# Nanobody edits against a Chloroflexota SAP domain-containing protein

The target is a SAP domain-containing protein from Chloroflexota, possibly a single domain of it.

Target sequence: MDFEEFLQHFRSDDLSYALKSLELPTTGNKPDRVSRLVDLEKNGTEVKQILRAFRVDDVKRAAKSVGLI

Starting nanobody, numbered sequentially along the chain: QVQLQESGGGLVQAGGSLRLSCAASGSIFTIFMMGWYRQAPGKEREQVAGIFVSGLINYADSVKGRFTISRDNDTVYLQMNSLKPEDTAVYYCAAHVFSRNRPLRLLLYWGQGTQVTVSS

Structure prediction before any mutation:
């Protein structure tokens, strides 16, 4: 599993919340929102900074979905 | 290449306490999650506790209220209080680490394990 695949386990509203926290556009569908966060990482933003932009319960749900908890 | 080294296991009487440590070293890019797993003889390995880079903490129901996971940089700790004989197991540290090269792959590393024995 890679970082983009992990981001697919969030809901579109979760992605929107994280984008807003990072002062990025929230427009578009789920693939657009995932792509925007992936591009942010490619442009030098650390994975931990991106993941900390999500709410704790959103991260917990995604982690359960991939079998980490 | 990530190496995990556990310490702090041993023999303790029921009701006692132990503190496990796990230090991660080597070529570390991003630790997504560190956690503790345990395996008793004849049983499958089970997750005990995990701590995520985001600050999320998760516990198995069987240890809630008795065990506390914490993290200091690349070292994770497990404080085990009110130990019971059924906590007897080999305790393993694990780390899920993102690779440095893209695509950022989530890689799983294991420690060698430390024995915890709780006598009645």
């Amino acid at each position: 599993m890679d970082f983009e695949e992990f981001l697919q386990h969030f809901r579109s509203d979760d992605l929107s919340y994280a984008l807003k926290s990072l002062e990025l556009p929230t427009t578009g569908n789920k693939p657009d929102r995932v792509s925007r966060l992936v591009d942010l990482e490619k442009n030098g933003t650390e994975v931990k900074q991106i993941l900390r932009a999500f709410r704790v319960d959103d991260v917990k749900r995604a982690a359960k979905s991939v079998g980490l908890i | 290449q990530v190496q995990l080294q556990e310490s702090g296991g041993g023999l303790v009487q029921a009701g006692g306490s132990l503190r496990l440590s796990c230090a991660a070293s080597g070529s570390i890019f991003t630790i997504f999650m560190m956690g503790w797993y345990r395996q008793a003889p004849g049983k499958e390995r089970e997750q005990v506790a995990g701590i995520f880079v985001s600050g999320l903490i998760n516990y198995a129901d069987s240890v809630k209220g008795r065990f506390t996971i914490s993290r200091d940089n690349d070292t994770v700790y497990l404080q085990m209080n009110s130990l019971k004989p059924e906590d007897t197991a080999v305790y393993y540290c694990a780390a899920h680490v993102f690779s440095r090269n893209r695509p950022l792959r989530l890689l799983l590393y294991w420690g060698q394990g430390t024995q915890v024995t709780v006598s009645s």

All structures and effects on binding are computed estimates, presumably reasonable but not measured.

## CDR1 and CDR2 around the target's hydrophobic face

Phe32→His, in CDR1, makes a far poorer predicted binder than the starting nanobody, which remains the working design. Phe32 rests against target Phe6, Leu51 and Leu68, whereas the histidine variant cannot be placed reliably. A polar ring probably suits this hydrophobic patch badly.

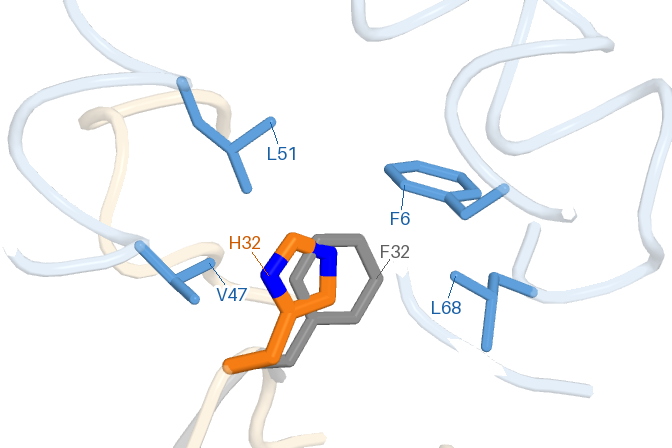
Phe32→His beside target Phe6, Val47, Leu51 and Leu68, with the old side chain gray, the new one orange and target residues blue. Here and below, any dashes link polar atoms that lie close in one sampled model; some don't hold up in repeat predictions, and the text doesn't count them.

With Leu56→Ala in CDR2 and His96→Tyr in CDR3, the variant comes out ahead in the prediction and becomes the working design. Ala56 still meets target Val56 and Lys60 but gives up target Val59, which binder Phe32 now reaches. Tyr96, like histidine, lies against target Leu68, whose backbone now hydrogen-bonds with binder Tyr37 instead of Gln47. The interface seems to settle differently, and neither edit can be credited alone.

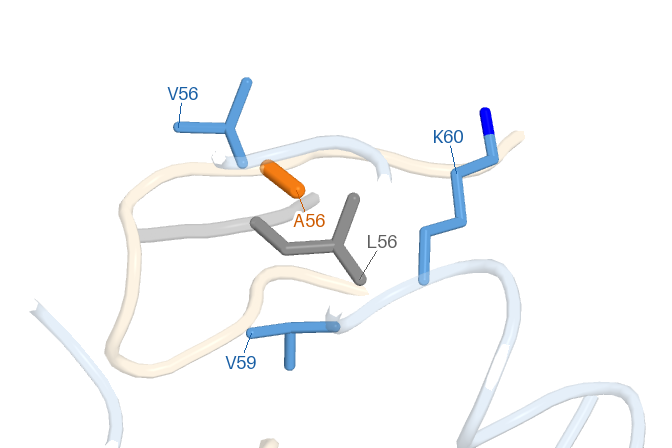
Leu56→Ala with target Val56, Val59 and Lys60.

Met33→Pro comes out far behind in the prediction. Met33 touches target Ile69, and with proline no dependable complex emerges. Proline lacks a backbone NH and may distort the strand supporting CDR1.

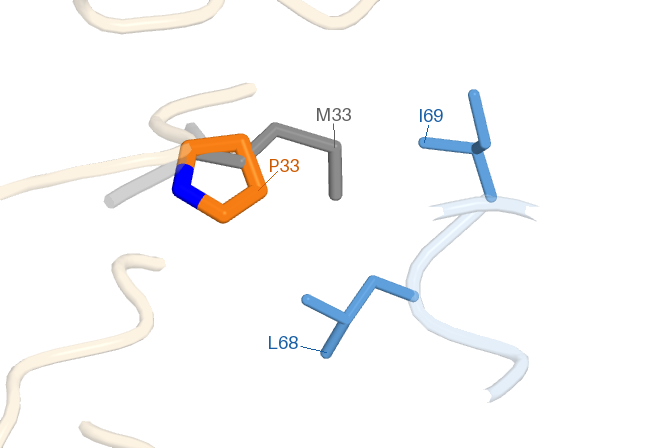
Met33→Pro near target Leu68 and Ile69.

## CDR2 at target Lys60 and the CDR3 flank

Together, Asn58→Tyr, Phe98→Lys and Leu106→Phe give a far poorer predicted binder. In the working design, Asn58 hydrogen-bonds to target Lys60, Phe98 covers target Phe3 and Val47, and Leu106 pairs its backbone with that of target Met1. The variant's placement is uncertain. A charge on the hydrophobic site of Phe98 is one plausible cause.

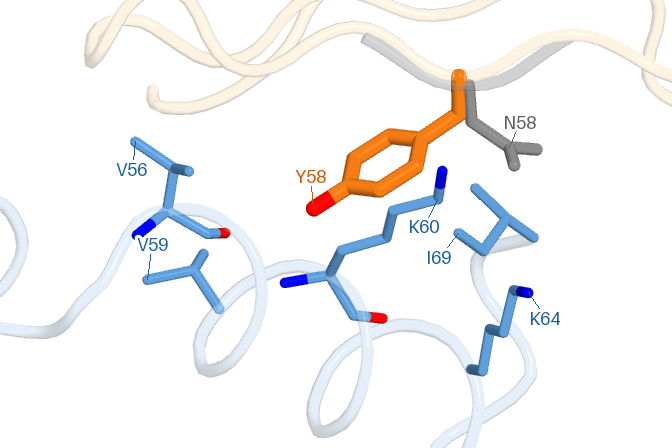
Asn58→Tyr, overlaid on the working design's pose, with target Val56, Val59, Lys60, Lys64 and Ile69.

The variant carrying Ser54→Phe, Ala56→Met and Asn58→Trp falls far behind in the prediction. Phe54 reaches target Leu51 as binder Val53 loses it, Met56 keeps alanine's partners, and Trp58 gives up the hydrogen bond to target Lys60. The added bulk may crowd CDR2.

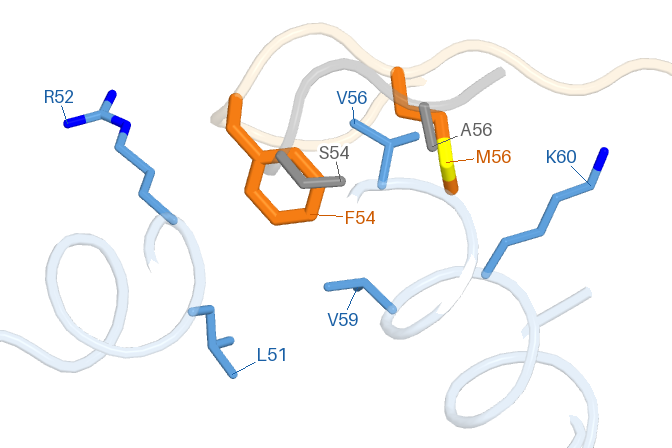
Ser54→Phe and Ala56→Met with target Leu51, Arg52, Val56, Val59 and Lys60.

Pairing Ile57→Val with Arg105→Gly yields a far poorer predicted binder. Their own contacts do not explain this: Val57 keeps the backbone hydrogen bond to target Lys60, and position 105 only grazes the target either way. Elsewhere, binder Asn58 and Arg102 lose some contact, perhaps through changed loop shape.

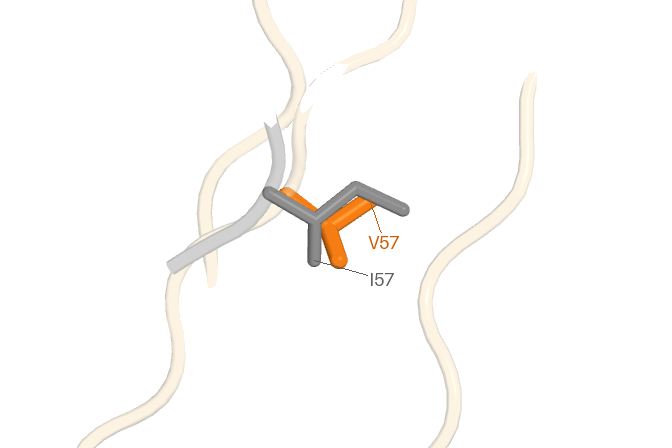
Ile57→Val, with no target residue near enough to draw.

Thr30→Gly, Asn58→His and Arg102→Leu jointly come out far behind in the prediction. The edits replace side chains that meet target Lys48, Lys60 and Glu41, respectively. No trustworthy pose results, so the loss cannot be traced to one position.

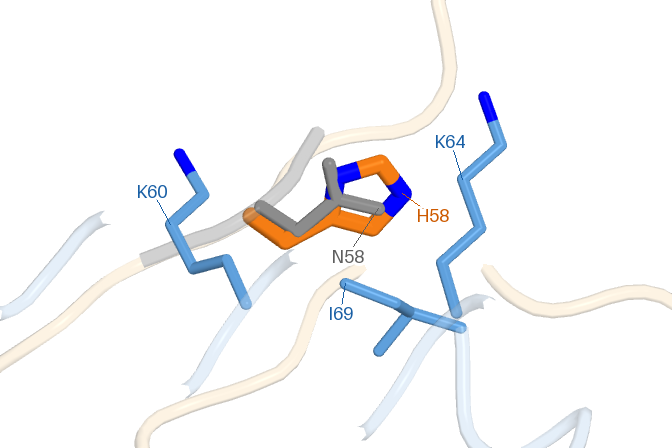
Asn58→His beside target Lys60, Lys64 and Ile69.

## Around target Leu51, Val59 and Leu68

Met33→Leu with Pro103→Gly leaves predicted binding about unchanged, and the pair is not kept. Leu33 only brushes target Leu68 and Ile69, and position 103 stays marginal. Binder Phe98 gains contact with target Phe6 and Leu51, which may offset hydrogen bonds lost by binder Tyr37 and Arg102.

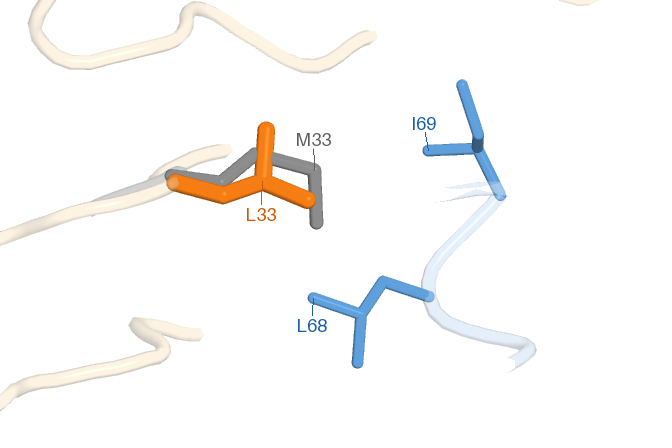
Met33→Leu near target Leu68 and Ile69.

Combining Val53→Leu, Ile57→Pro and Tyr96→Gly produces a far poorer predicted binder. In the working design, the backbones of Val53 and Ile57 hydrogen-bond to target Arg52 and Lys60, while Tyr96 covers target Leu68. The variant finds no convincing placement. Proline may disturb CDR2 and glycine removes a packing ring, but their shares are unknown.

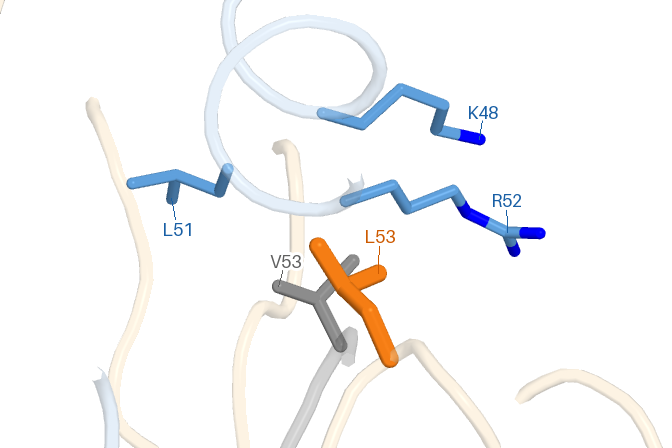
Val53→Leu with target Lys48, Leu51 and Arg52.

Ala56→Gln plus Phe98→Trp comes out behind in the prediction. Trp98 extends to target Phe6 and Leu51, and Gln56 keeps alanine's partners. However, binder Val53 loses target Leu51, and binder Ile57 loses its backbone bond to target Lys60. Broader packing at one site may come at the expense of fit elsewhere.

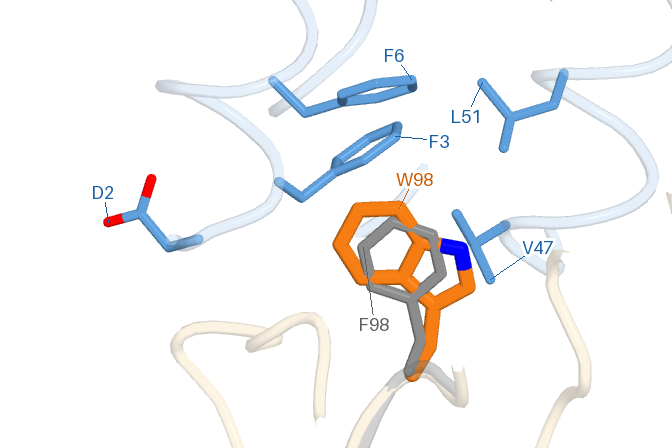
Phe98→Trp among target Asp2, Phe3, Phe6, Val47 and Leu51.

Phe29→Ser, Met33→Leu and Ser54→Thr together make a far better predicted binder, which becomes the working design. Ser54 meets only target Val59, while Thr54 also reaches target Arg52 and Val56, plausibly through its added methyl group. Phe29 has no stable target contact, and Ser29 just skims target Lys48. Leu33 again makes little contact. Its earlier appearance in a neutral variant points toward the other two edits, though neither is isolated.

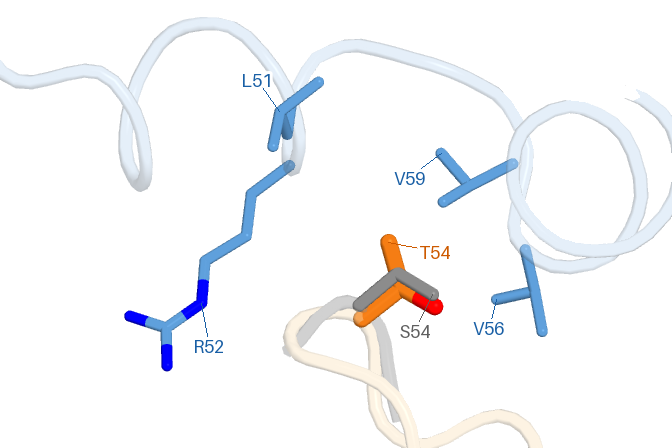
Ser54→Thr with target Leu51, Arg52, Val56 and Val59.

Phe32→Leu comes out ahead in the prediction and is carried forward. Phe32 touches target Phe6, Leu51, Val59, Ala63 and Leu68, of which leucine retains only Phe6. Meanwhile, binder Val53 gains packing on target Arg52, binder Thr54 hydrogen-bonds to the backbone of target Val56, and binder Ala56 meets target Lys60. A smaller side chain that stays hydrophobic, unlike histidine, may let CDR2 seat more closely.

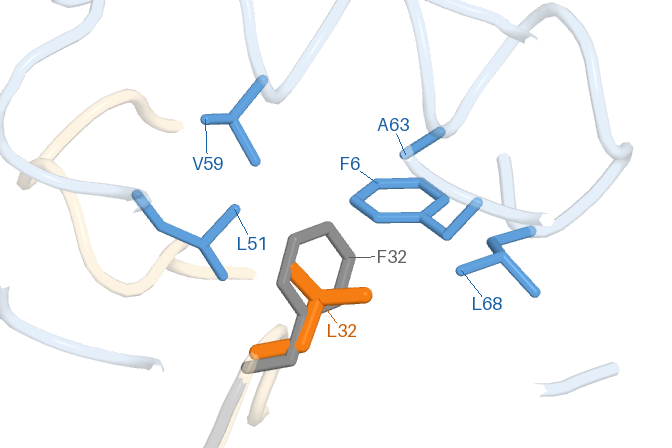
Phe32→Leu among target Phe6, Leu51, Val59, Ala63 and Leu68.

## From target Val56 to the C-terminus

With Phe52→Gln and Arg105→Tyr, the nanobody is a poorer predicted binder. Phe52 lies across target Lys60, Ala63 and Ile69, which glutamine scarcely reaches. Tyr105 picks up target Asp2, but this seemingly does not compensate for the lost nonpolar packing.

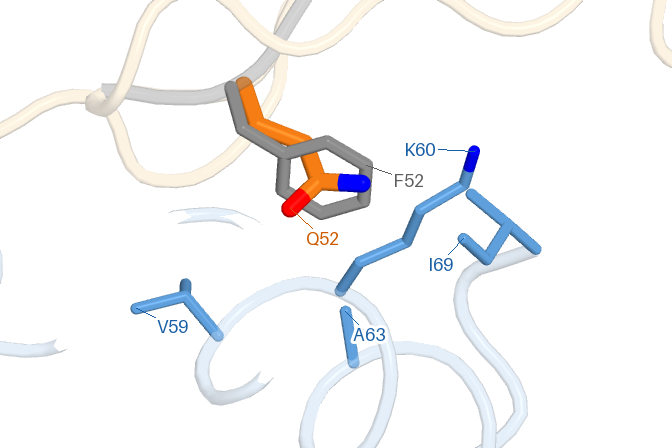
Phe52→Gln with target Val59, Lys60, Ala63 and Ile69.

Ala56→Gly comes out about level in the prediction, and alanine stays. Contact with target Val56 and Lys60 fades, and binder Thr54 and Asn58 also lose interactions. The methyl group appears dispensable, though the contacts do not show why these losses cost so little.

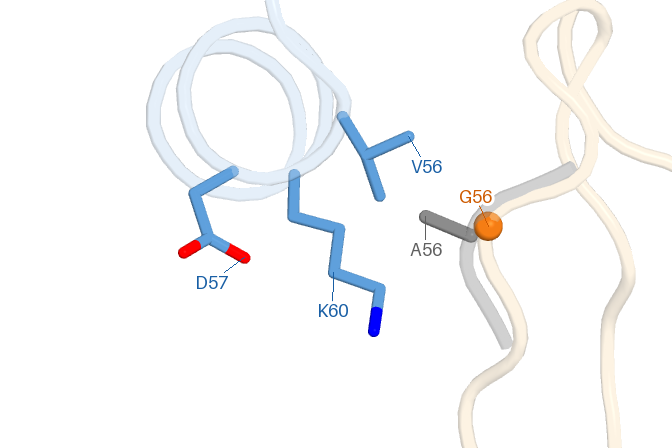
Ala56→Gly near target Val56, Asp57 and Lys60.

Asn58→Phe with Tyr96→Trp gives a roughly equal predicted binder and is not adopted. Phe58 keeps target Ile69 but loses target Lys60, and Trp96 covers target Leu68 as tyrosine does. An aromatic residue at 58 is thus tolerable here, which cautions against blaming that position for the earlier combined losses.

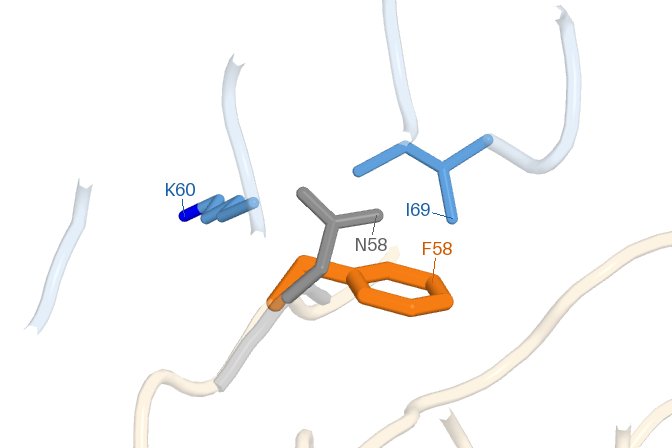
Asn58→Phe beside target Lys60 and Ile69.

Tyr96→Gly alone puts the variant far behind in the prediction. Glycine loses hold of target Leu68, whose backbone hydrogen bond shifts from binder Gln47 to Tyr37, and CDR2 loses some packing. Since histidine, tyrosine and tryptophan all keep the contact, a sizeable ring appears to matter here.

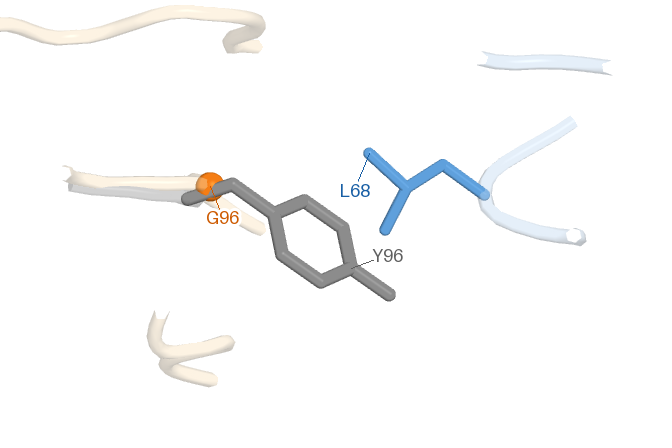
Tyr96→Gly beside target Leu68.

Phe52→Trp makes a far poorer predicted binder. Tryptophan keeps phenylalanine's partners and adds target Val59, but binder Gln47 loses target Leu68 and Ile69, and binder Val53 no longer packs against target Arg52. The larger ring probably displaces its neighbours, whereas glutamine seems to offer too little nonpolar surface.

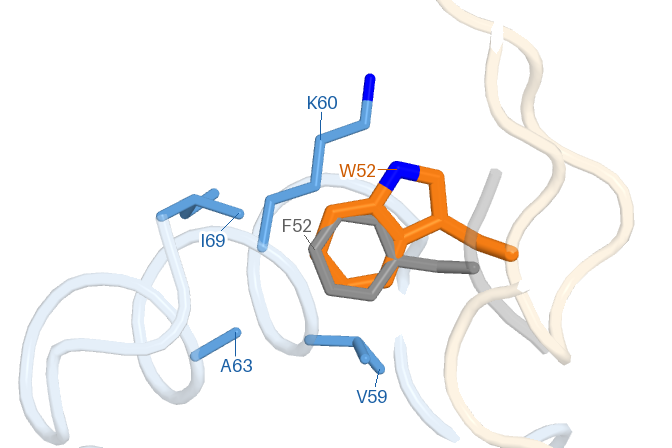
Phe52→Trp with target Val59, Lys60, Ala63 and Ile69.

## CDR3 at target Glu41

Arg102→Glu comes out about even in the prediction, so arginine remains. Arg102 forms a salt bridge with target Glu41, hydrogen-bonds to its backbone and leans on target Lys42. Glutamate loses these and brings like charges together. The contacts do not explain the tolerance, although water may screen charges at this site.

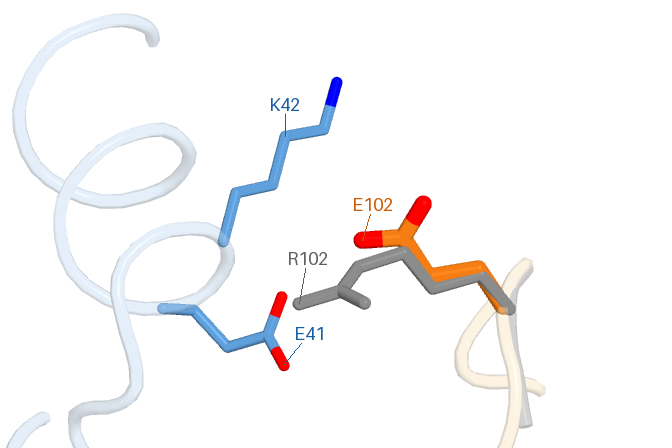
Arg102→Glu near target Glu41 and Lys42.

## The whole interface

The best design carries Phe29→Ser, Phe32→Leu, Met33→Leu, Ser54→Thr, Leu56→Ala and His96→Tyr. It is a far better predicted binder than the start, and its interface is modelled with confidence.

Final sequence: QVQLQESGGGLVQAGGSLRLSCAASGSISTILLMGWYRQAPGKEREQVAGIFVTGAINYADSVKGRFTISRDNDTVYLQMNSLKPEDTAVYYCAAYVFSRNRPLRLLLYWGQGTQVTVSS

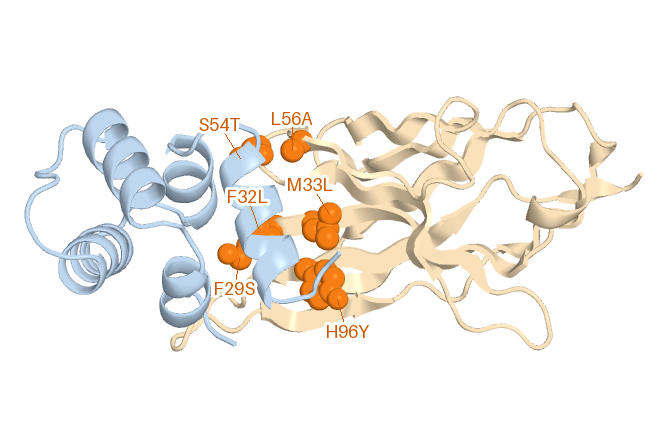
The final complex, with the target pale blue, the binder pale orange and side chains that differ from the start as orange spheres.

The predictions favor hydrophobic side chains of fitting size. The clearest preferences are binder Leu32 against target Phe6, binder Phe52 across target Lys60, Ala63 and Ile69, and an aromatic ring at binder position 96 over target Leu68.

In CDR2, the favored design uses compact Val53 and Thr54, with alanine or glycine serving at 56, and forms hydrogen bonds to target Arg52, Val56 and Lys60. In CDR3, it keeps Phe98 on target Phe3, Phe6 and Val47, while binder Leu104 and Leu106 pair backbones with the target's N-terminus. Most of these features are not tested singly. The charge at binder position 102 appears to matter little.

On the binder, the predictions disfavor histidine at 32, proline at 33, tryptophan at 52 and glycine at 96. Combined edits also argue, less firmly, against glutamine at 52, lysine at 98 and several bulky residues along CDR2 at once.